Researcher: This site on the addiction module toxin RelE, from Pseudomonadota, mixes aromatic rings with acidic and basic groups, so a binder must cover greasy surface while accommodating both charges.

The target sequence is: MRVISKKPLREFWQRHPESRPMLEDWFRKASGLSAISFPALRQSFGSADYVDGFTLFDVGGNRYRIAAVVHYDKQRMYVRQVMTHAECDRNDWRKK

The starting antibody Fv is: VH: QVQLQESGPGLVKPSQTLSLTCSFSGFSDTTGYYAVGWIRQPSGKGLEWLAYINNDDDKYYNPSLKSRLTISKDTSKNQVSLKITSVTAADTAVYFCARRRRRAYAYWGQGTLVTVSS VL: DIQMTQSTSSLSASVGDRVTITCRASQRLLYGAAWYQQKPGKAVKLLIYYDNVLGSGVPSRFSGSGSGTDYTLTISSLQQEDFATYFCQQLDSIPFTFGQGTKLEIK

The predicted pose of the binder on its target:
Amino acid sequence: MRVISKKPLREFWQRHPESRPMLEDWFRKASGLSAISFPALRQSFGSADYVDGFTLFDVGGNRYRIAAVVHYDKQRMYVRQVMTHAECDRNDWRKK
Amino acid sequence: QVQLQESGPGLVKPSQTLSLTCSFSGFSDTTGYYAVGWIRQPSGKGLEWLAYINNDDDKYYNPSLKSRLTISKDTSKNQVSLKITSVTAADTAVYFCARRRRRAYAYWGQGTLVTVSS
Amino acid sequence: DIQMTQSTSSLSASVGDRVTITCRASQRLLYGAAWYQQKPGKAVKLLIYYDNVLGSGVPSRFSGSGSGTDYTLTISSLQQEDFATYFCQQLDSIPFTFGQGTKLEIK
């Protein structure tokens, strides 16, 4: 899938440098994905979940989350937010 | 630990408004996000999805019934309510409330029978 | 509206049998099907979501799959407590429609 964009990942790892290798691995894996449905996506991202229009990815053994909007018909993935597990649990990312 | 319980009038006359309440507990997963939906089942028939409401007060209705349905919540009481106006015998069913968790209706109440009869 | 069709209304089987229940969607589901078990006098139980993910506390003899517009629930070795009615559901678009149900009866 085309991942749009790498910028939120770079901005996040500038604040959390330890996350960079994990987020770069996620970006590479997501960029190579060609799933046509959410169940197919879960074959590659077994911990992925769907919440209210967003696909949530676990990164770094549950330390980080990526919220994205996935368009299966266009094979595009829009990164909405990169966050820590605690930030995701507060649910603020859904309202902004 | 998750529990839902329906409360309803049992018997309603035609043309009246049916009011249902779902009382719930155990929604203490860490996200703060929840959605509660209503599903009904006429005797010996399949399941019909009616509506759901989430914790952001977004409301979604079955389009075939939308003009007759009103869903609401009272967060302070952990309650979700459904009203169905202008009822007929076709509204006779068991009414379930259920928690929608990300992907499906994961937890259901036992159901409450509502009979529409003169 | 997405229609969910369970063409088999009832199915007879014996304890120990492998049972497959099918559901056809009028279009491919992007988020897969969910499957539920209903017994008289009991709360409805979620078995499967996202085509193939087990609900909490669901025995591993239950499994699900989806291909194209066809969605299946499989019980690998039928137990006495599995005699019930089974429903599929789609949650891709409102209204979130259910199949008509398949009643699994003892042979």

Modeller: The structures and binding outcomes here are all predictions, with no measurements behind them. HC and LC mark the antibody's heavy and light chains, each numbered sequentially.

Researcher: What happens with HC arginine 103 to lysine? This CDR-H3 arginine has no consistent contact with the target.

Modeller: The modelled interface improves, and the mutation is carried forward. Lysine rests against target Tyr50, perhaps because its slimmer tip fits beside the ring more easily than arginine's. Meanwhile, LC Tyr31 loses contact with target Tyr72.

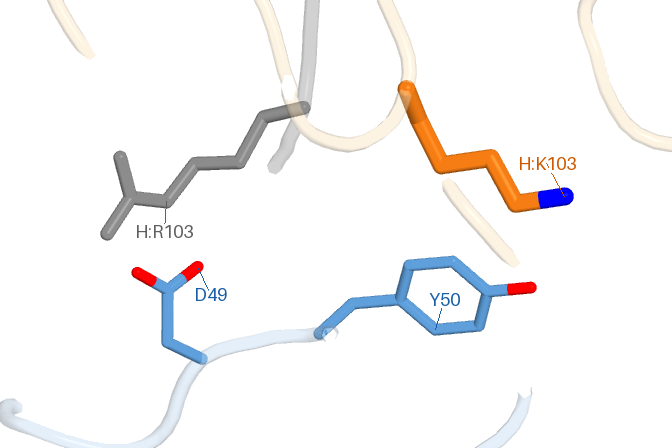
HC arginine 103 to lysine, with the old side chain gray, the new one orange, and target Asp49 and Tyr50 blue. Each close-up shows one of several predicted models, with close polar atoms joined by dashes; a bond that most other predictions lack is treated as absent in the text.

Researcher: Next door, HC Arg102 lies against target Asp49 and forms a salt bridge with it. What about arginine 102 to tyrosine?

Modeller: It ranks about level with the best design so far, so arginine stays. Tyrosine still touches Asp49 without the salt bridge, suggesting that the charge pairing is dispensable.

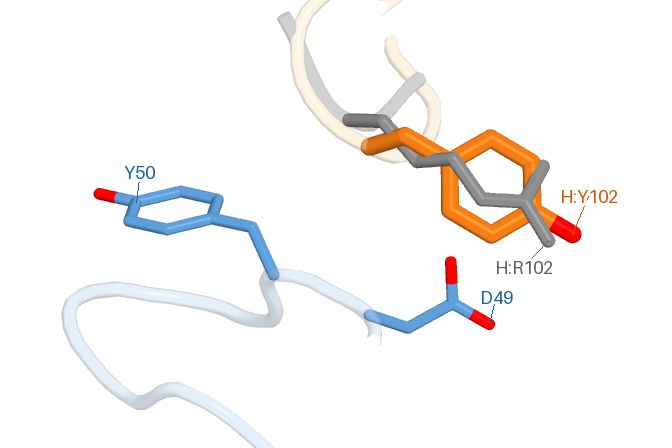
HC arginine 102 to tyrosine, beside target Asp49 and Tyr50.

Researcher: And HC tyrosine 33 to serine? In CDR-H1, that ring leans on target Asp52 and Arg94.

Modeller: The predicted effect is roughly neutral, and tyrosine is retained. Serine forms a hydrogen bond to Asp52, which may offset the lost packing.

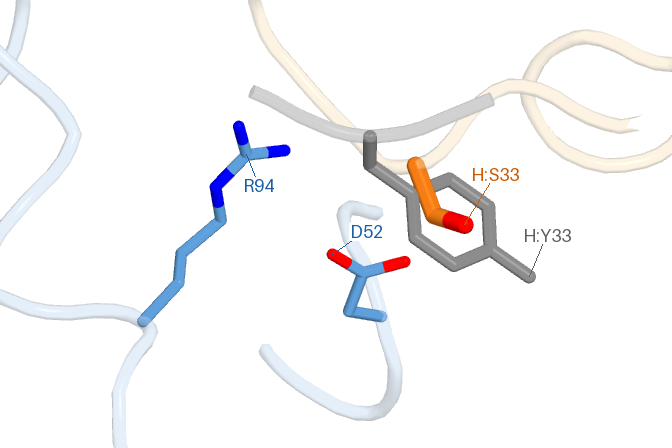
HC tyrosine 33 to serine, with target Asp52 and Arg94.

Researcher: In CDR-L1, LC Gly32 just grazes target Pro39. How does glycine 32 to leucine fare?

Modeller: It ranks far worse and is dropped. No reliable binding arrangement emerges, so its contacts are unknown. There may be too little room for a side chain beside the proline.

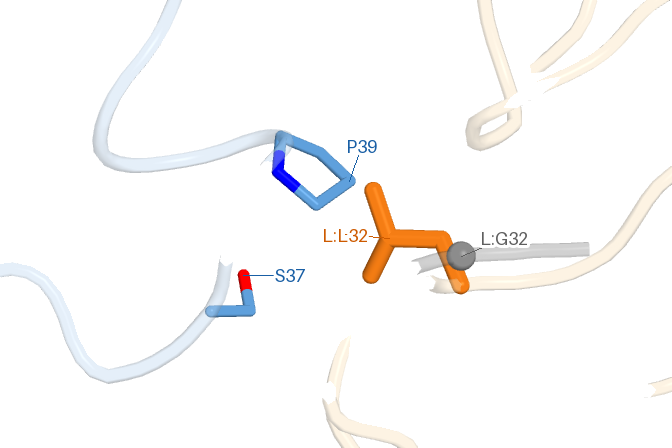
LC glycine 32 to leucine, overlaid on the earlier design's pose with target Ser37 and Pro39.

Researcher: Back at the salt bridge with target Asp49, what does HC arginine 102 to lysine do?

Modeller: Predicted binding hardly changes, and arginine remains. Lysine preserves both the packing and the salt bridge. All three residues tried here touch Asp49, which may be enough.

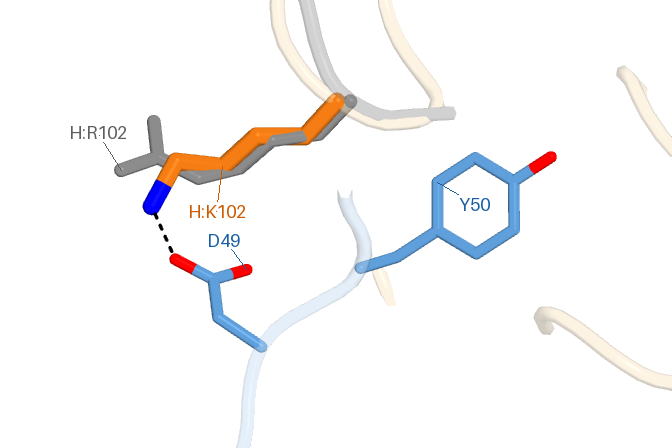
HC arginine 102 to lysine, near target Asp49 and Tyr50.

Researcher: What about LC glycine 32 to tryptophan, at the position skimming target Pro39?

Modeller: The predicted effect is strongly negative, so glycine stays. The antibody cannot be placed with confidence. Both an aliphatic and an aromatic replacement fare badly, suggesting tight space or a loop shape that needs glycine's flexibility.

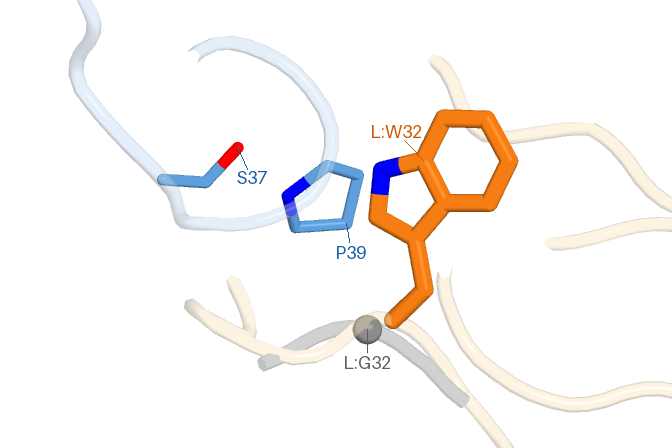
LC glycine 32 to tryptophan, superimposed on the earlier design's pose with target Ser37 and Pro39.

Researcher: LC Tyr31 nestles against target Phe38 and Tyr50. What follows from tyrosine 31 to arginine?

Modeller: This is predicted to impair binding severely, and it is set aside. The pose becomes uncertain. A flexible, charged side chain is probably a poor substitute for a ring against these two aromatics.

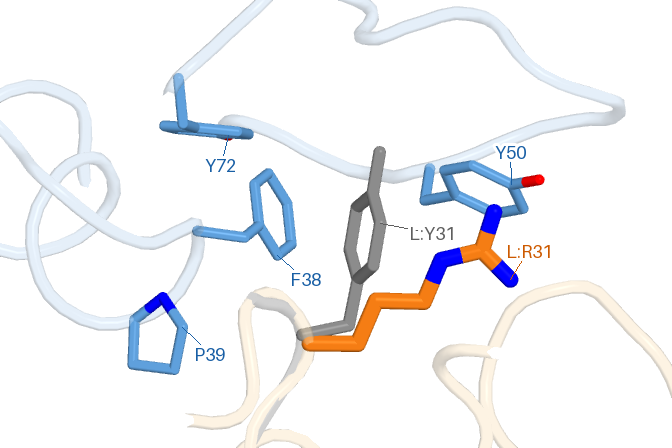
LC tyrosine 31 to arginine, laid over the earlier design's pose with target Phe38, Pro39, Tyr50 and Tyr72.

Researcher: And LC leucine 30 to isoleucine? Leucine contacts target Tyr72, and its backbone hydrogen bonds to that of target Phe38.

Modeller: This ranks better and becomes the best design so far. Isoleucine keeps both interactions, so the contacts don't explain the gain. Branching nearer the backbone might help steady the loop.

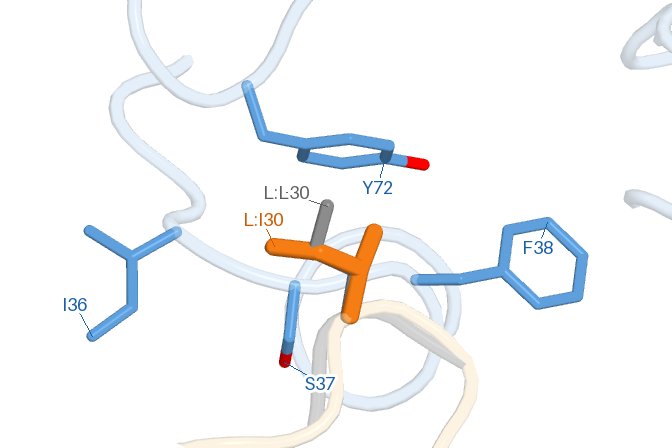
LC leucine 30 to isoleucine, with target Ile36, Ser37, Phe38 and Tyr72.

Researcher: In CDR-L2, LC Tyr50 presses against target Phe38, Arg42 and Tyr50, with hydrogen bonds to target Asp49 and the backbone of target Tyr50. What does tyrosine 50 to asparagine do?

Modeller: The modelled interface deteriorates sharply, and tyrosine is kept. There is no dependable pose to inspect, but asparagine is presumably too small and polar to replace the ring's broad contact.

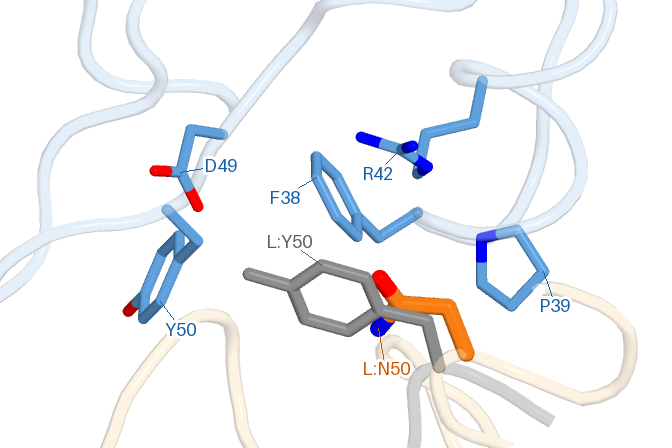
LC tyrosine 50 to asparagine, with target Phe38, Pro39, Arg42, Asp49 and Tyr50.

Researcher: HC Gly32, in CDR-H1, only brushes target Asn91. How about glycine 32 to methionine?

Modeller: The ranking is essentially unchanged, so glycine remains. Methionine makes only glancing contact with target Asn91 and Arg94. There seems to be room here, but little to gain by filling it.

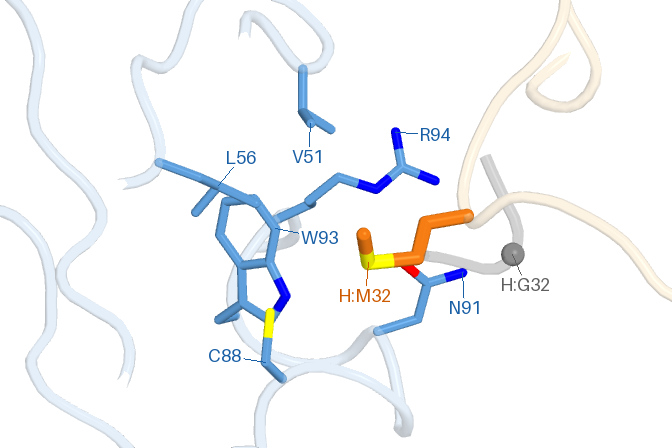
HC glycine 32 to methionine, with target Val51, Leu56, Cys88, Asn91, Trp93 and Arg94.

Researcher: What about HC lysine 103 to leucine, where lysine rests on target Tyr50?

Modeller: The predicted effect is negative, and lysine stays. Leucine still meets that ring, and LC Tyr31 regains contact with target Tyr72. Packing alone therefore seems insufficient; lysine's charge or flexibility may matter.

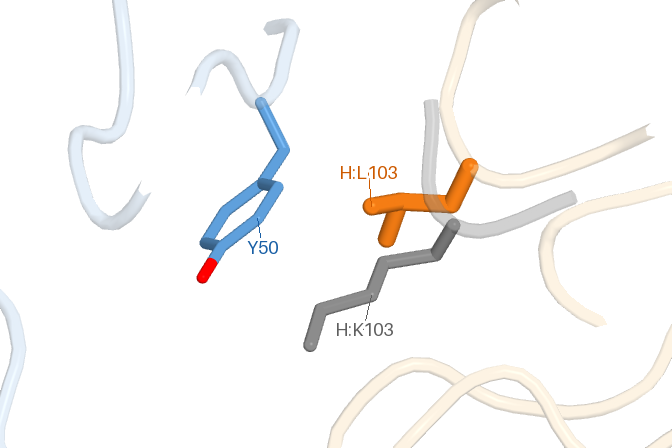
HC lysine 103 to leucine, beside target Tyr50.

Researcher: And HC lysine 103 to tyrosine, at the same contact with target Tyr50?

Modeller: That design ranks far worse and is discarded. The Tyr50 contact persists, while HC Tyr33, Tyr52 and Asn54 gain hydrogen bonds to target Asp52, whose charge is no longer close to HC Asp56. LC Arg28 loses its packing against target Ile36. These mostly favorable-looking changes don't explain the drop, though a preference for a slender cation would fit every residue tried here.

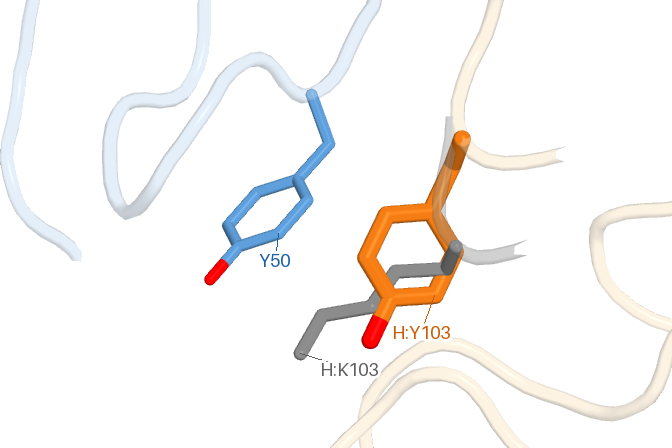
HC lysine 103 to tyrosine, beside target Tyr50.

Researcher: LC tyrosine 50 to phenylalanine removes the hydroxyl from the residue that hydrogen bonds to target Asp49 and the target Tyr50 backbone. What is the result?

Modeller: Little changes in the ranking, and tyrosine is retained. Phenylalanine still lies against target Phe38 and Tyr50, but loses the hydrogen bonds and the contact with target Arg42. Set beside asparagine, this suggests that the ring matters more than the hydroxyl.

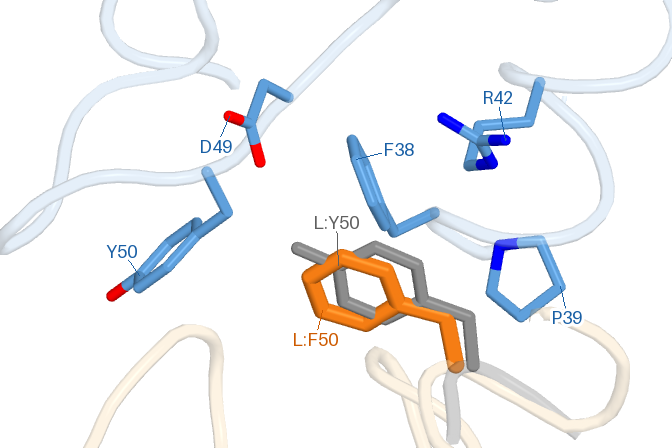
LC tyrosine 50 to phenylalanine, with target Phe38, Pro39, Arg42, Asp49 and Tyr50.

Researcher: LC Leu29 scarcely reaches target Ser37. What happens with leucine 29 to histidine?

Modeller: It is predicted to impair binding greatly, so leucine stays. Histidine has no lasting target contact, and the antibody shifts position. Leucine may support the shape of CDR-L1 in a way that the more polar histidine cannot.

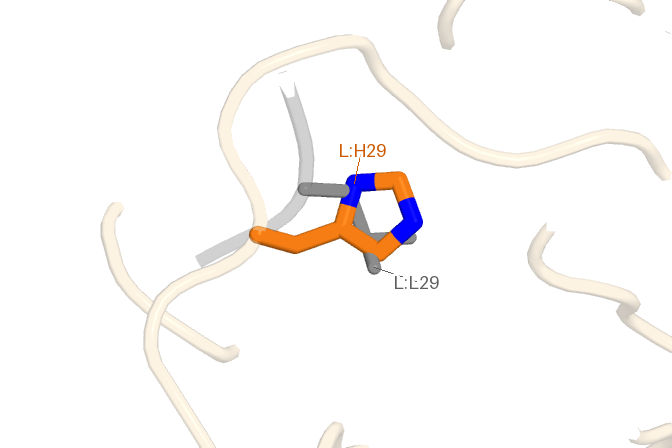
LC leucine 29 to histidine, with the old binder overlaid on the new pose and no target residue near enough to draw.

Researcher: And HC arginine 100 to methionine? This CDR-H3 arginine has only marginal contact with target Tyr50.

Modeller: The predicted effect is positive, and the mutation is kept. Methionine makes no persistent target contact, so direct interactions don't explain it. Removing a charge from this very basic loop might ease internal repulsion.

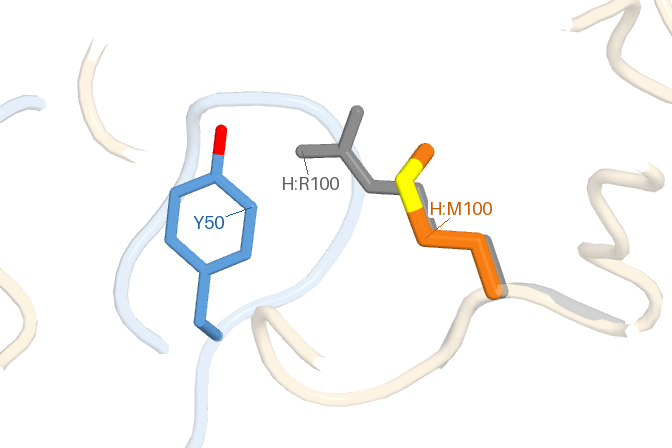
HC arginine 100 to methionine, with target Tyr50.

Researcher: Which design is best overall?

Modeller: The one combining HC arginine 103 to lysine, LC leucine 30 to isoleucine and HC arginine 100 to methionine. It ranks far better than the start, and its interface is predicted with confidence.

Its sequence is: VH: QVQLQESGPGLVKPSQTLSLTCSFSGFSDTTGYYAVGWIRQPSGKGLEWLAYINNDDDKYYNPSLKSRLTISKDTSKNQVSLKITSVTAADTAVYFCARMRRKAYAYWGQGTLVTVSS VL: DIQMTQSTSSLSASVGDRVTITCRASQRLIYGAAWYQQKPGKAVKLLIYYDNVLGSGVPSRFSGSGSGTDYTLTISSLQQEDFATYFCQQLDSIPFTFGQGTKLEIK

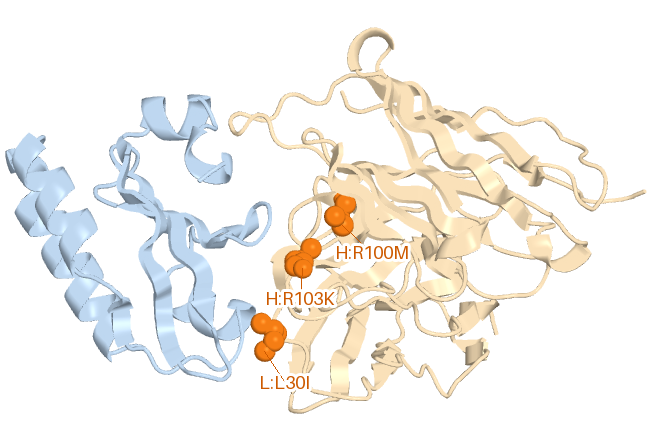
The whole final complex, with the target pale blue, the binder pale orange and side chains that differ from the start as orange spheres.

Researcher: What does this target want from a binder?

Modeller: The predictions favor aromatic rings at LC 31 and LC 50 against target Phe38 and Tyr50, with the hydroxyl optional at LC 50. They prefer isoleucine to leucine at LC 30, which touches target Tyr72 and pairs with the backbone of target Phe38. In CDR-H3, they favor lysine at HC 103 against target Tyr50, and methionine over arginine at HC 100.

The polar contacts that were varied look more forgiving: HC 102 accepts arginine, lysine or tyrosine beside target Asp49, and HC 33 takes tyrosine or serine beside target Asp52. HC Asp56 forms modelled salt bridges with target Arg94 and Lys95, though no mutation tests their worth.

The predictions argue against bulk at LC 32, histidine at LC 29, leucine or tyrosine at HC 103, and losing the ring at LC 31 or LC 50. LC Gly32 and Leu29 hardly touch the target, yet both appear worth preserving.